Q: The target is the thiamine biosynthesis protein ThiS from Shewanella: MYKGNDSIAISINDESKQVAINSSVQSVIEMYAEVRGVDIQGIAIALNGEVLPRVRWQTVSCLADDKLEIFSVVAGG

The starting nanobody, numbered sequentially along its chain, is: QVQLVESGGGMVQPGGSLRLSCAASGFTFSDYFMSWVRRAPGKGPEWVSVISKKGRSTSYADSVEGRFTISRDNAKNTLYLQMNSLKPEDTALYYCARLDFGDENSTAYWGQGTQVTVSS

Computed backbone of the complex, before any changes:
Amino acid sequence: MYKGNDSIAISINDESKQVAINSSVQSVIEMYAEVRGVDIQGIAIALNGEVLPRVRWQTVSCLADDKLEIFSVVAGG
Amino acid sequence: QVQLVESGGGMVQPGGSLRLSCAASGFTFSDYFMSWVRRAPGKGPEWVSVISKKGRSTSYADSVEGRFTISRDNAKNTLYLQMNSLKPEDTALYYCARLDFGDENSTAYWGQGTQVTVSS
């Protein structure tokens, strides 16, 4: 009877990305940092226009159409 | 053209306080997330704090949380950092940074910095 979607669309830095349903912000940021080769300790993020403190990354789940903005606030180093 | 001018640095004893200011011009200040970054002697740049466009949300590095407060006044195009309970390890050149994610790697636009020295 049930065939649910197992992914949702979100925006990461103005690009649409598919992520698994119930993904934490932490898991999305870890994937982004790994793919881009950036140091996660130098990342700050905003969710829907507001800064999301790092302590909340693990407990906040992405929802469909969420806007995630990822900033590298230090240049290598 | 973008200008960020930091001020308010100086020499203080441990436990002291300073308030840094950053005057912004050449862009629409309220359209950008803003940040403080510091560079200690012999070290690379270290993120200190970030603030949202309207100032409603903030985040801090673990090493400064509870002691530093970032704020902004969008009517005056000014970013602030209130630094309390200063420690010798806070000695650094402090930069005001405009955050921009217009390319694959987010970039920051920095000023020239203001020196903070915490010495007993």
């Amino acid at each position: 009877m049930y065939k649910g979607n197992d992914s949702i669309a979100i925006s990461i830095n103005d690009e649409s990305k598919q992520v698994a349903i119930n993904s934490s912000v932490q898991s999305v940021i870890e994937m982004y940092a790994e793919v881009r080769g950036v140091d996660i300790q130098g990342i700050a993020i905003a969710l829907n226009g507001e800064v999301l403190p790092r302590v909340r990354w693990q407990t906040v789940s992405c929802l469909a159409d969420d806007k995630l903005e990822i900033f590298s606030v230090v240049a290598g180093g | 053209q973008v200008q960020l001018v930091e001020s308010g640095g100086g020499m203080v004893q441990p436990g002291g306080s300073l308030r840094l200011s950053c005057a912004a011009s050449g862009f629409t200040f309220s359209d950008y997330f803003m940040s403080w970054v510091r560079r200690a002697p012999g070290k690379g740049p270290e993120w200190v704090s970030v603030i949202s466009k309207k100032g409603r949300s903030t985040s801090y590095a673990d090493s400064v949380e509870g002691r530093f407060t970032i704020s902004r006044d969008n009517a005056k195009n000014t970013l602030y950092l209130q630094m309390n309970s200063l420690k010798p390890e806070d000695t650094a050149l402090y930069y005001c940074a405009r955050l921009d994610f217009g390319d694959e790697n987010s970039t920051a636009y920095w000023g020239q910095g203001t020196q903070v020295t915490v010495s007993s």

A: All structures and effects on binding here are computed, not measured, and reflect how a structure prediction model judges the interface.

Q: The binder's Ser57, in CDR2, touches the target's Glu50 and Val51, hydrogen bonding to Glu50 and the Val51 backbone. If we make Ser57Leu, do we lose affinity?

A: Yes, predicted affinity falls, so the parent sequence, meaning the best design so far, stays. The variant cannot be placed confidently. Leucine lacks a hydroxyl and probably forfeits serine's hydrogen bonding.

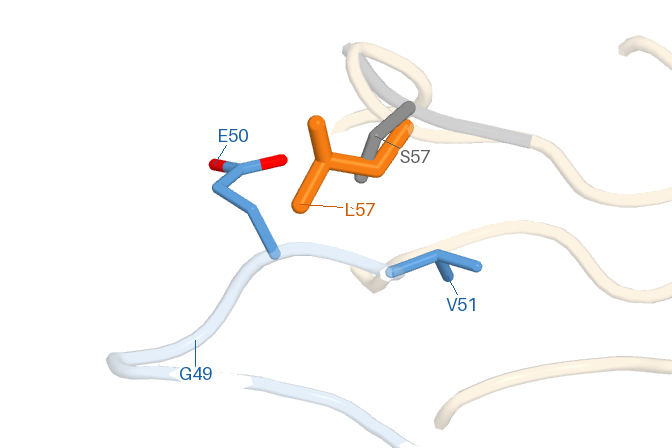
Ser57Leu laid onto the earlier pose, with the old side chain gray, the new one orange, and target Gly49, Glu50 and Val51 blue. Each close-up shows one of several predicted models, with close polar atoms joined by dashes; only those that persist from model to model count as bonds in the text.

Q: In which direction does Ser57Arg, at that same serine, push binding?

A: Downward, in the prediction, with no reliable pose. Arginine could in principle pair with the target's Glu50, but it may be too long to replace serine's close contacts.

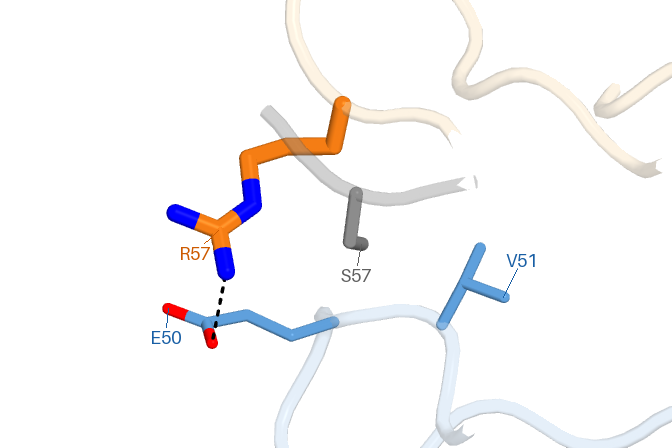
Ser57Arg beside target Glu50 and Val51.

Q: Phe101, in the binder's CDR3, rests against target Asn13, Asp14, Glu69 and Phe71. Does binding survive Phe101Lys intact?

A: Yes, predicted binding is about the same, and the parent sequence stays. Lysine keeps the Glu69 contact but sits near the target's Lys67. Attraction to the acidic neighbor may offset that repulsion and the lost packing.

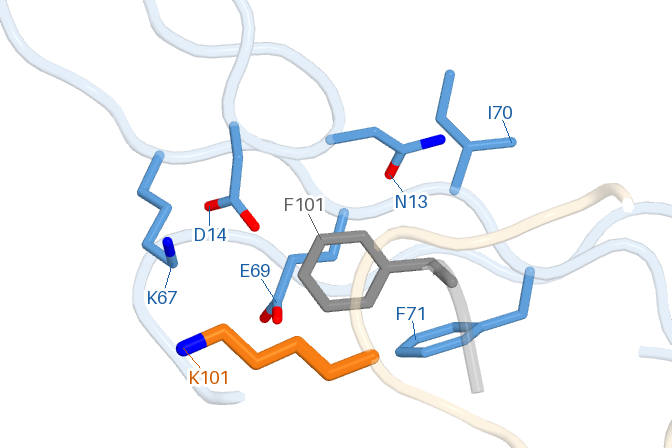
Phe101Lys with target Asn13, Asp14, Lys67, Glu69 and Phe71.

Q: Back at the serine that bonds to target Glu50 and Val51, does Ser57Ile improve affinity?

A: No, computed affinity drops, and the binder's placement is uncertain. The branched, nonpolar side chain probably fits poorly where a small polar one sat.

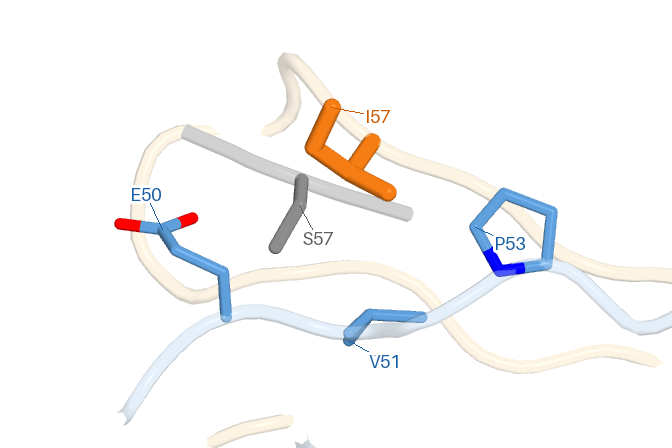
Ser57Ile near target Glu50, Val51 and Pro53.

Q: In CDR3, Leu99 contacts target Phe71 and Val73, while Thr107 has no steady partner. If we make Leu99Ser and Thr107Tyr, do we lose affinity?

A: No, we are predicted to gain it, and both mutations enter the parent sequence. Ser99 still touches Phe71, and Tyr107 lies against target Ser72 and Val73. The binder's Ser106 gains hydrogen bonds to Ser72, including a backbone-to-backbone bond, while its Trp47 loses contact with Val73. The loop may settle better along this target strand, though this trial alone cannot divide the credit.

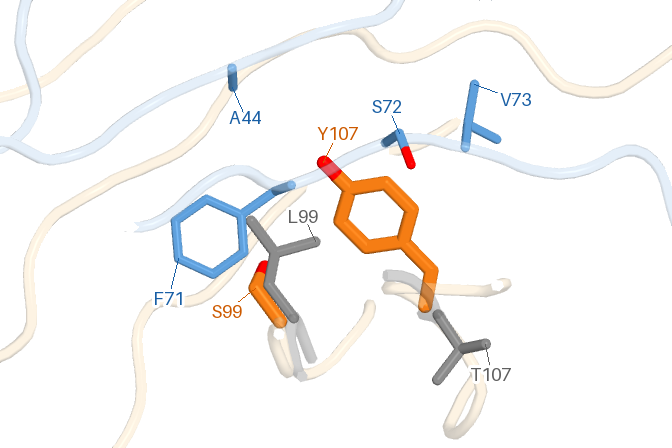
Leu99Ser and Thr107Tyr with target Ala44, Phe71, Ser72 and Val73.

Q: Glu104 in CDR3 only grazes target Ser72 and Val74. Which way does Glu104Tyr push binding?

A: Predicted binding stays about level, and the mutation is not kept. Tyrosine finds no lasting contact, suggesting that this position contributes little. The backbone-to-backbone bond between binder Ser106 and target Ser72 disappears without evident cost.

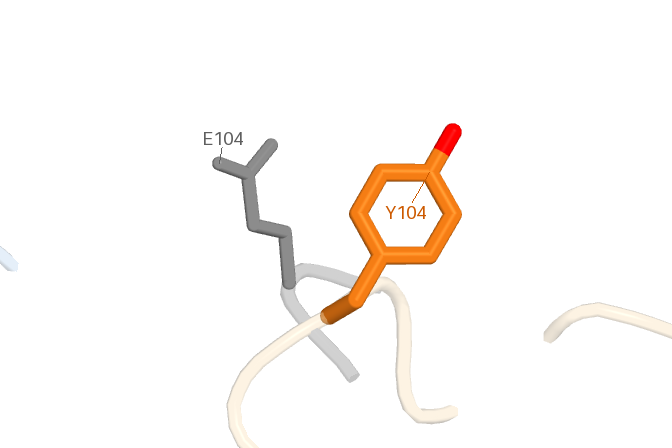
Glu104Tyr, with no target residue close enough to draw.

Q: Asp100 in CDR3 just brushes the target's Phe71. Does binding survive Asp100Met intact?

A: No, it weakens in the model. Methionine also just brushes Phe71, but binder Ser106 loses both its packing there and its backbone-to-backbone bond with target Ser72. Aspartate may therefore help indirectly, by shaping the loop.

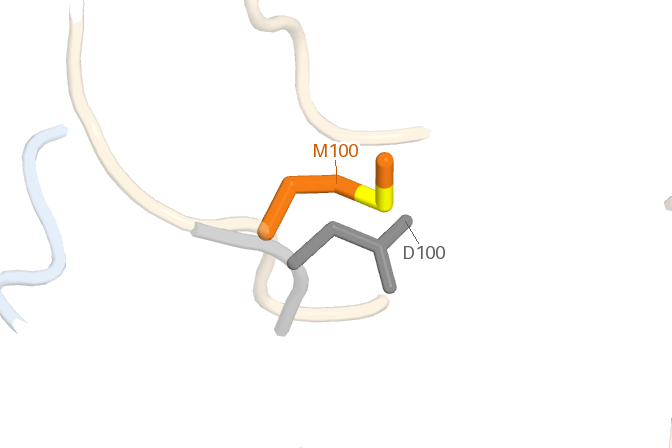
Asp100Met, with no target residue within drawing distance.

Q: Can you tell me whether Ser57Met, replacing the hydrogen-bonding partner of target Glu50 and Val51, improves affinity?

A: No, predicted affinity drops sharply, and no dependable pose emerges. Even a flexible side chain fails to substitute, which suggests that serine's small size, its hydroxyl or both are what count.

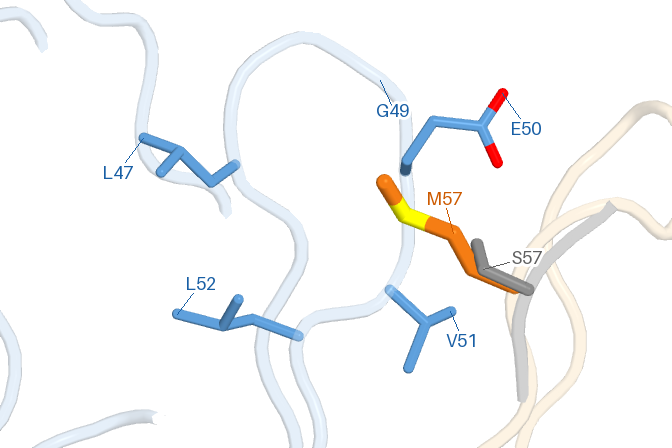
Ser57Met laid onto the earlier pose, near target Leu47, Glu50, Val51 and Leu52.

Q: Phe33 in CDR1 covers target Ala46, Gly49, Val51 and Phe71, and Arg56 in CDR2 leans on target Glu50. If we make Phe33Asp and Arg56Tyr, do we lose affinity?

A: Yes, modelled affinity falls steeply, with no trustworthy pose. Aspartate would put a charge on a largely nonpolar patch, and tyrosine removes a positive charge beside Glu50. Either or both could be responsible.

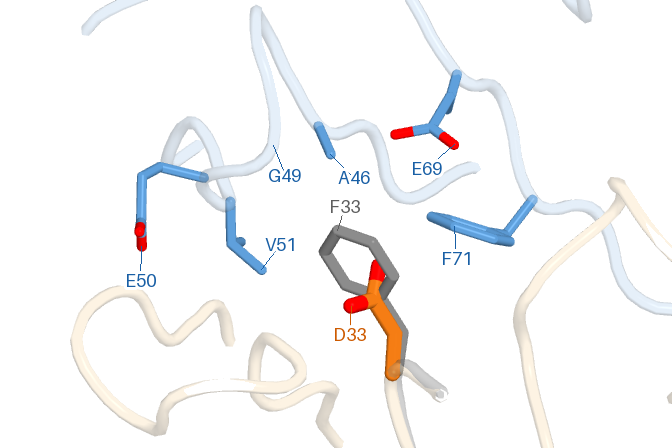
Phe33Asp laid onto the earlier pose, facing target Ala46, Gly49, Val51 and Phe71.

Q: The binder's Tyr107 lies against target Ser72 and Val73. In which direction does the reversal Tyr107Thr push binding?

A: Downward, by the prediction, and the pose becomes uncertain. Because Ser99 remains, this trial shows that tyrosine matters in this parent sequence, probably because its ring reaches surface that threonine cannot.

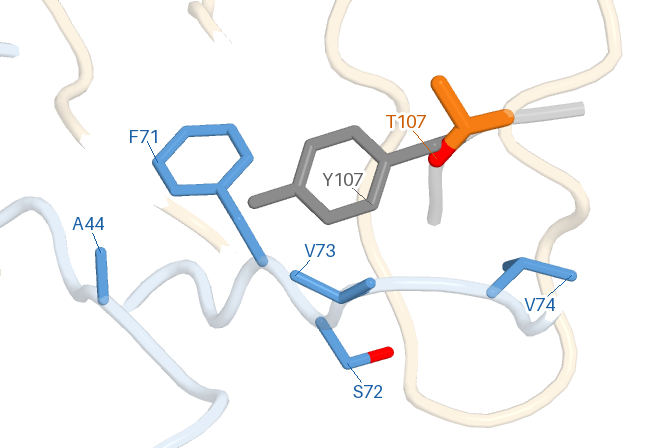
Tyr107Thr with target Phe71, Ser72, Val73 and Val74.

Q: Ser59 in CDR2 lightly touches target Val51, Leu52, Pro53 and Arg54, and the binder's Asp100 skims target Phe71. Does binding survive Ser59Phe with Asp100Glu?

A: No, it is predicted to weaken greatly, with no convincing placement. Phenylalanine might crowd the target, or glutamate might disturb CDR3, but the effects cannot be separated.

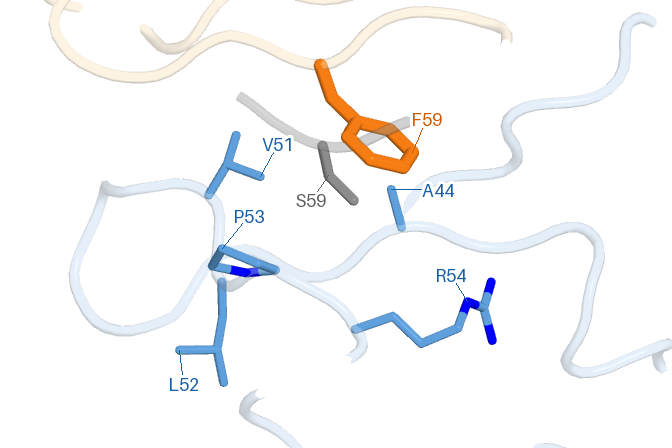
Ser59Phe near target Val51, Leu52, Pro53 and Arg54.

Q: The binder's Phe33 sits on target Ala46, Gly49, Val51 and Phe71, and its Ser99 also meets Phe71. Do Phe33Arg and Ser99Thr improve affinity?

A: No, computed affinity drops a long way, and the new contacts cannot be read reliably. A charge on the nonpolar patch is again a plausible cause, although threonine's extra methyl group could contribute.

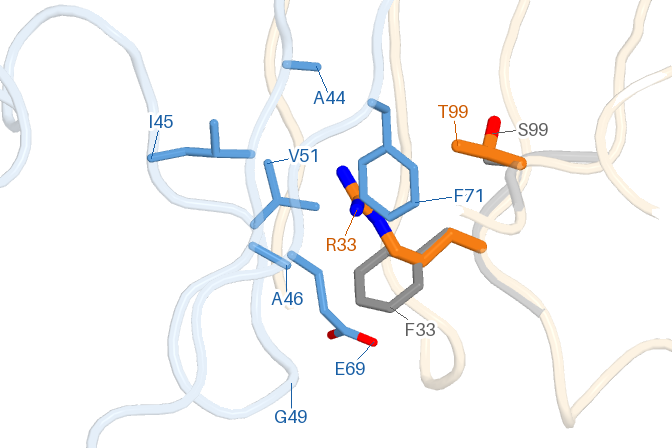
Phe33Arg and Ser99Thr laid onto the earlier pose, with target Ala46, Val51, Glu69 and Phe71.

Q: Val50 in CDR2 touches target Ala44 and Val51, while Asp103 in CDR3 makes no stable contact. If we make Val50Met and Asp103Gly, do we lose affinity?

A: No, there is a large predicted gain, and both join the parent sequence. Met50 keeps valine's contacts and also reaches target Ile45 and Phe71, while Gly103 grazes target Arg36. Fuller hydrophobic packing is a likely explanation, but glycine may also help by relaxing the loop or removing a charge.

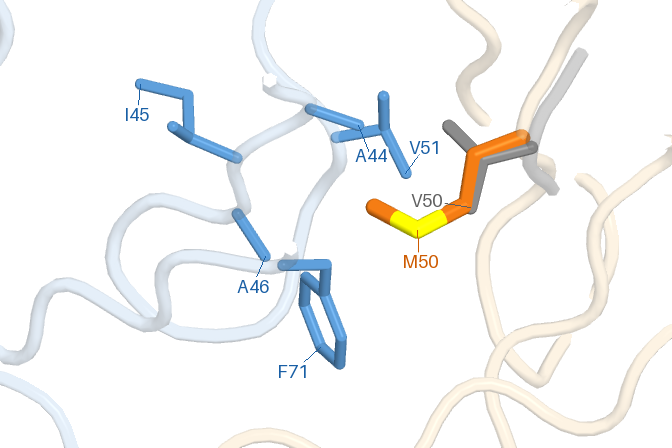
Val50Met with target Ala44, Ile45, Ala46, Val51 and Phe71.

Q: Ser106 in CDR3 nestles against target Phe71 and Ser72, hydrogen bonding to the Ser72 backbone. Which way does Ser106Arg push binding?

A: Far downward, in the model. Arg106 makes only faint contact with target Val74. The binder's Phe101 loses target Asn13 and Asp14, although its Trp47 regains Val73. Arginine seems too large for this spot and may displace the loop.

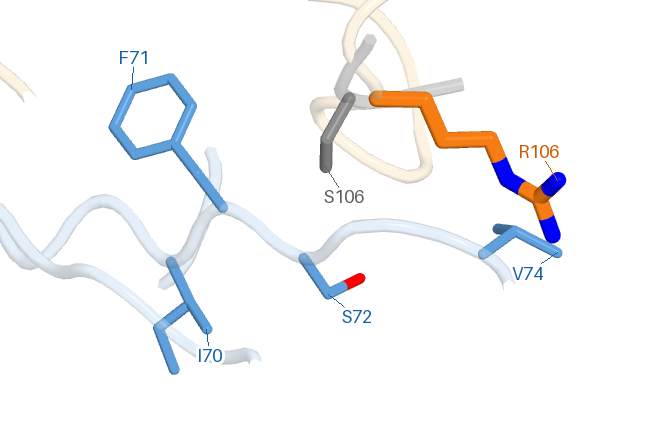
Ser106Arg with target Ile70, Phe71, Ser72 and Val74.

Q: In CDR3, Gly102 brushes target Asn13, and Gly103 brushes target Arg36. Does binding survive Gly102Pro and Gly103Tyr intact?

A: No, it is expected to weaken. Neither new residue holds a steady contact. Losing such faint contacts explains little, so the loop may need glycine's backbone freedom at one or both positions.

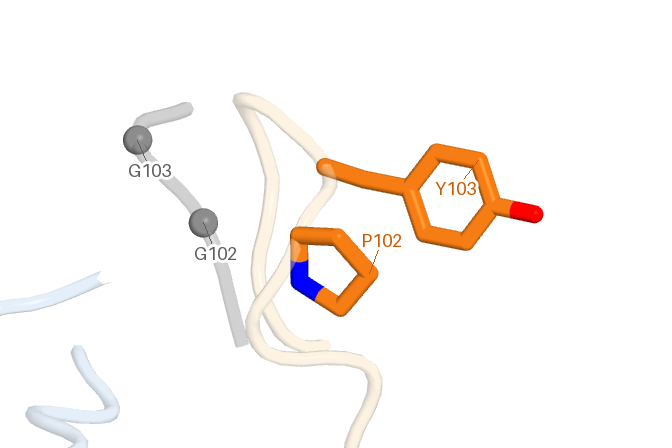
Gly102Pro and Gly103Tyr, with the old binder laid onto the new pose and no target residue near enough to draw.

Q: Can you tell me whether Phe33Tyr, at the CDR1 ring covering target Ala46, Gly49, Val51 and Phe71, improves affinity?

A: Yes, predicted affinity improves, and the mutation is kept. Tyr33 retains those contacts and adds packing and a hydrogen bond with target Glu69. The ring apparently preserves the nonpolar fit while its hydroxyl reaches a polar partner at the edge.

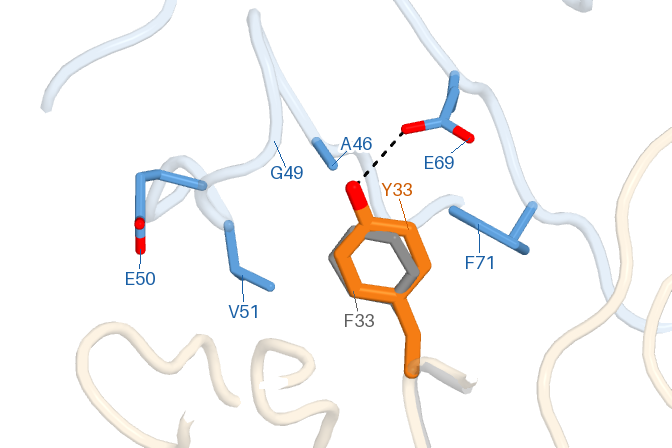
Phe33Tyr with target Ala46, Gly49, Val51, Glu69 and Phe71.

Q: Which design ranks best overall?

A: The one carrying Phe33Tyr, Val50Met, Leu99Ser, Asp103Gly and Thr107Tyr, which is predicted to bind far better than the start: QVQLVESGGGMVQPGGSLRLSCAASGFTFSDYYMSWVRRAPGKGPEWVSMISKKGRSTSYADSVEGRFTISRDNAKNTLYLQMNSLKPEDTALYYCARSDFGGENSYAYWGQGTQVTVSS

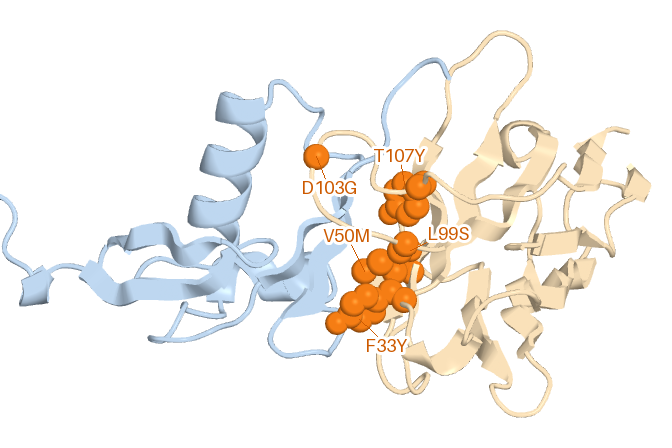
The final complex, with the target pale blue, the binder pale orange, and side chains that differ from the start as orange spheres.

Q: What does this target want from a binder?

A: The predictions favor nonpolar cover for the target's strand surface around Ala44, Ala46, Val51 and Phe71. On the binder, that means an aromatic ring at position 33, preferably tyrosine to reach target Glu69, and methionine at 50, whose gain comes together with Gly103. Tyr107 extends the cover to target Ser72 and Val73, while Ser99 touches Phe71.

They also favor small hydrogen-bonding side chains where the binder meets the target's backbone: Ser57 at Val51, and Ser106 at Ser72. In the best design, the binder's Arg56 adds a salt bridge to target Glu50. Binder positions 101 and 104 look more tolerant, accepting lysine and tyrosine respectively.

The changes to avoid are larger residues at 57 or 106, threonine at 107 and methionine at 100. Charges at 33, Ser59Phe with Asp100Glu, and replacing the glycines at 102 and 103 also look unfavorable, though that evidence comes only from paired mutations.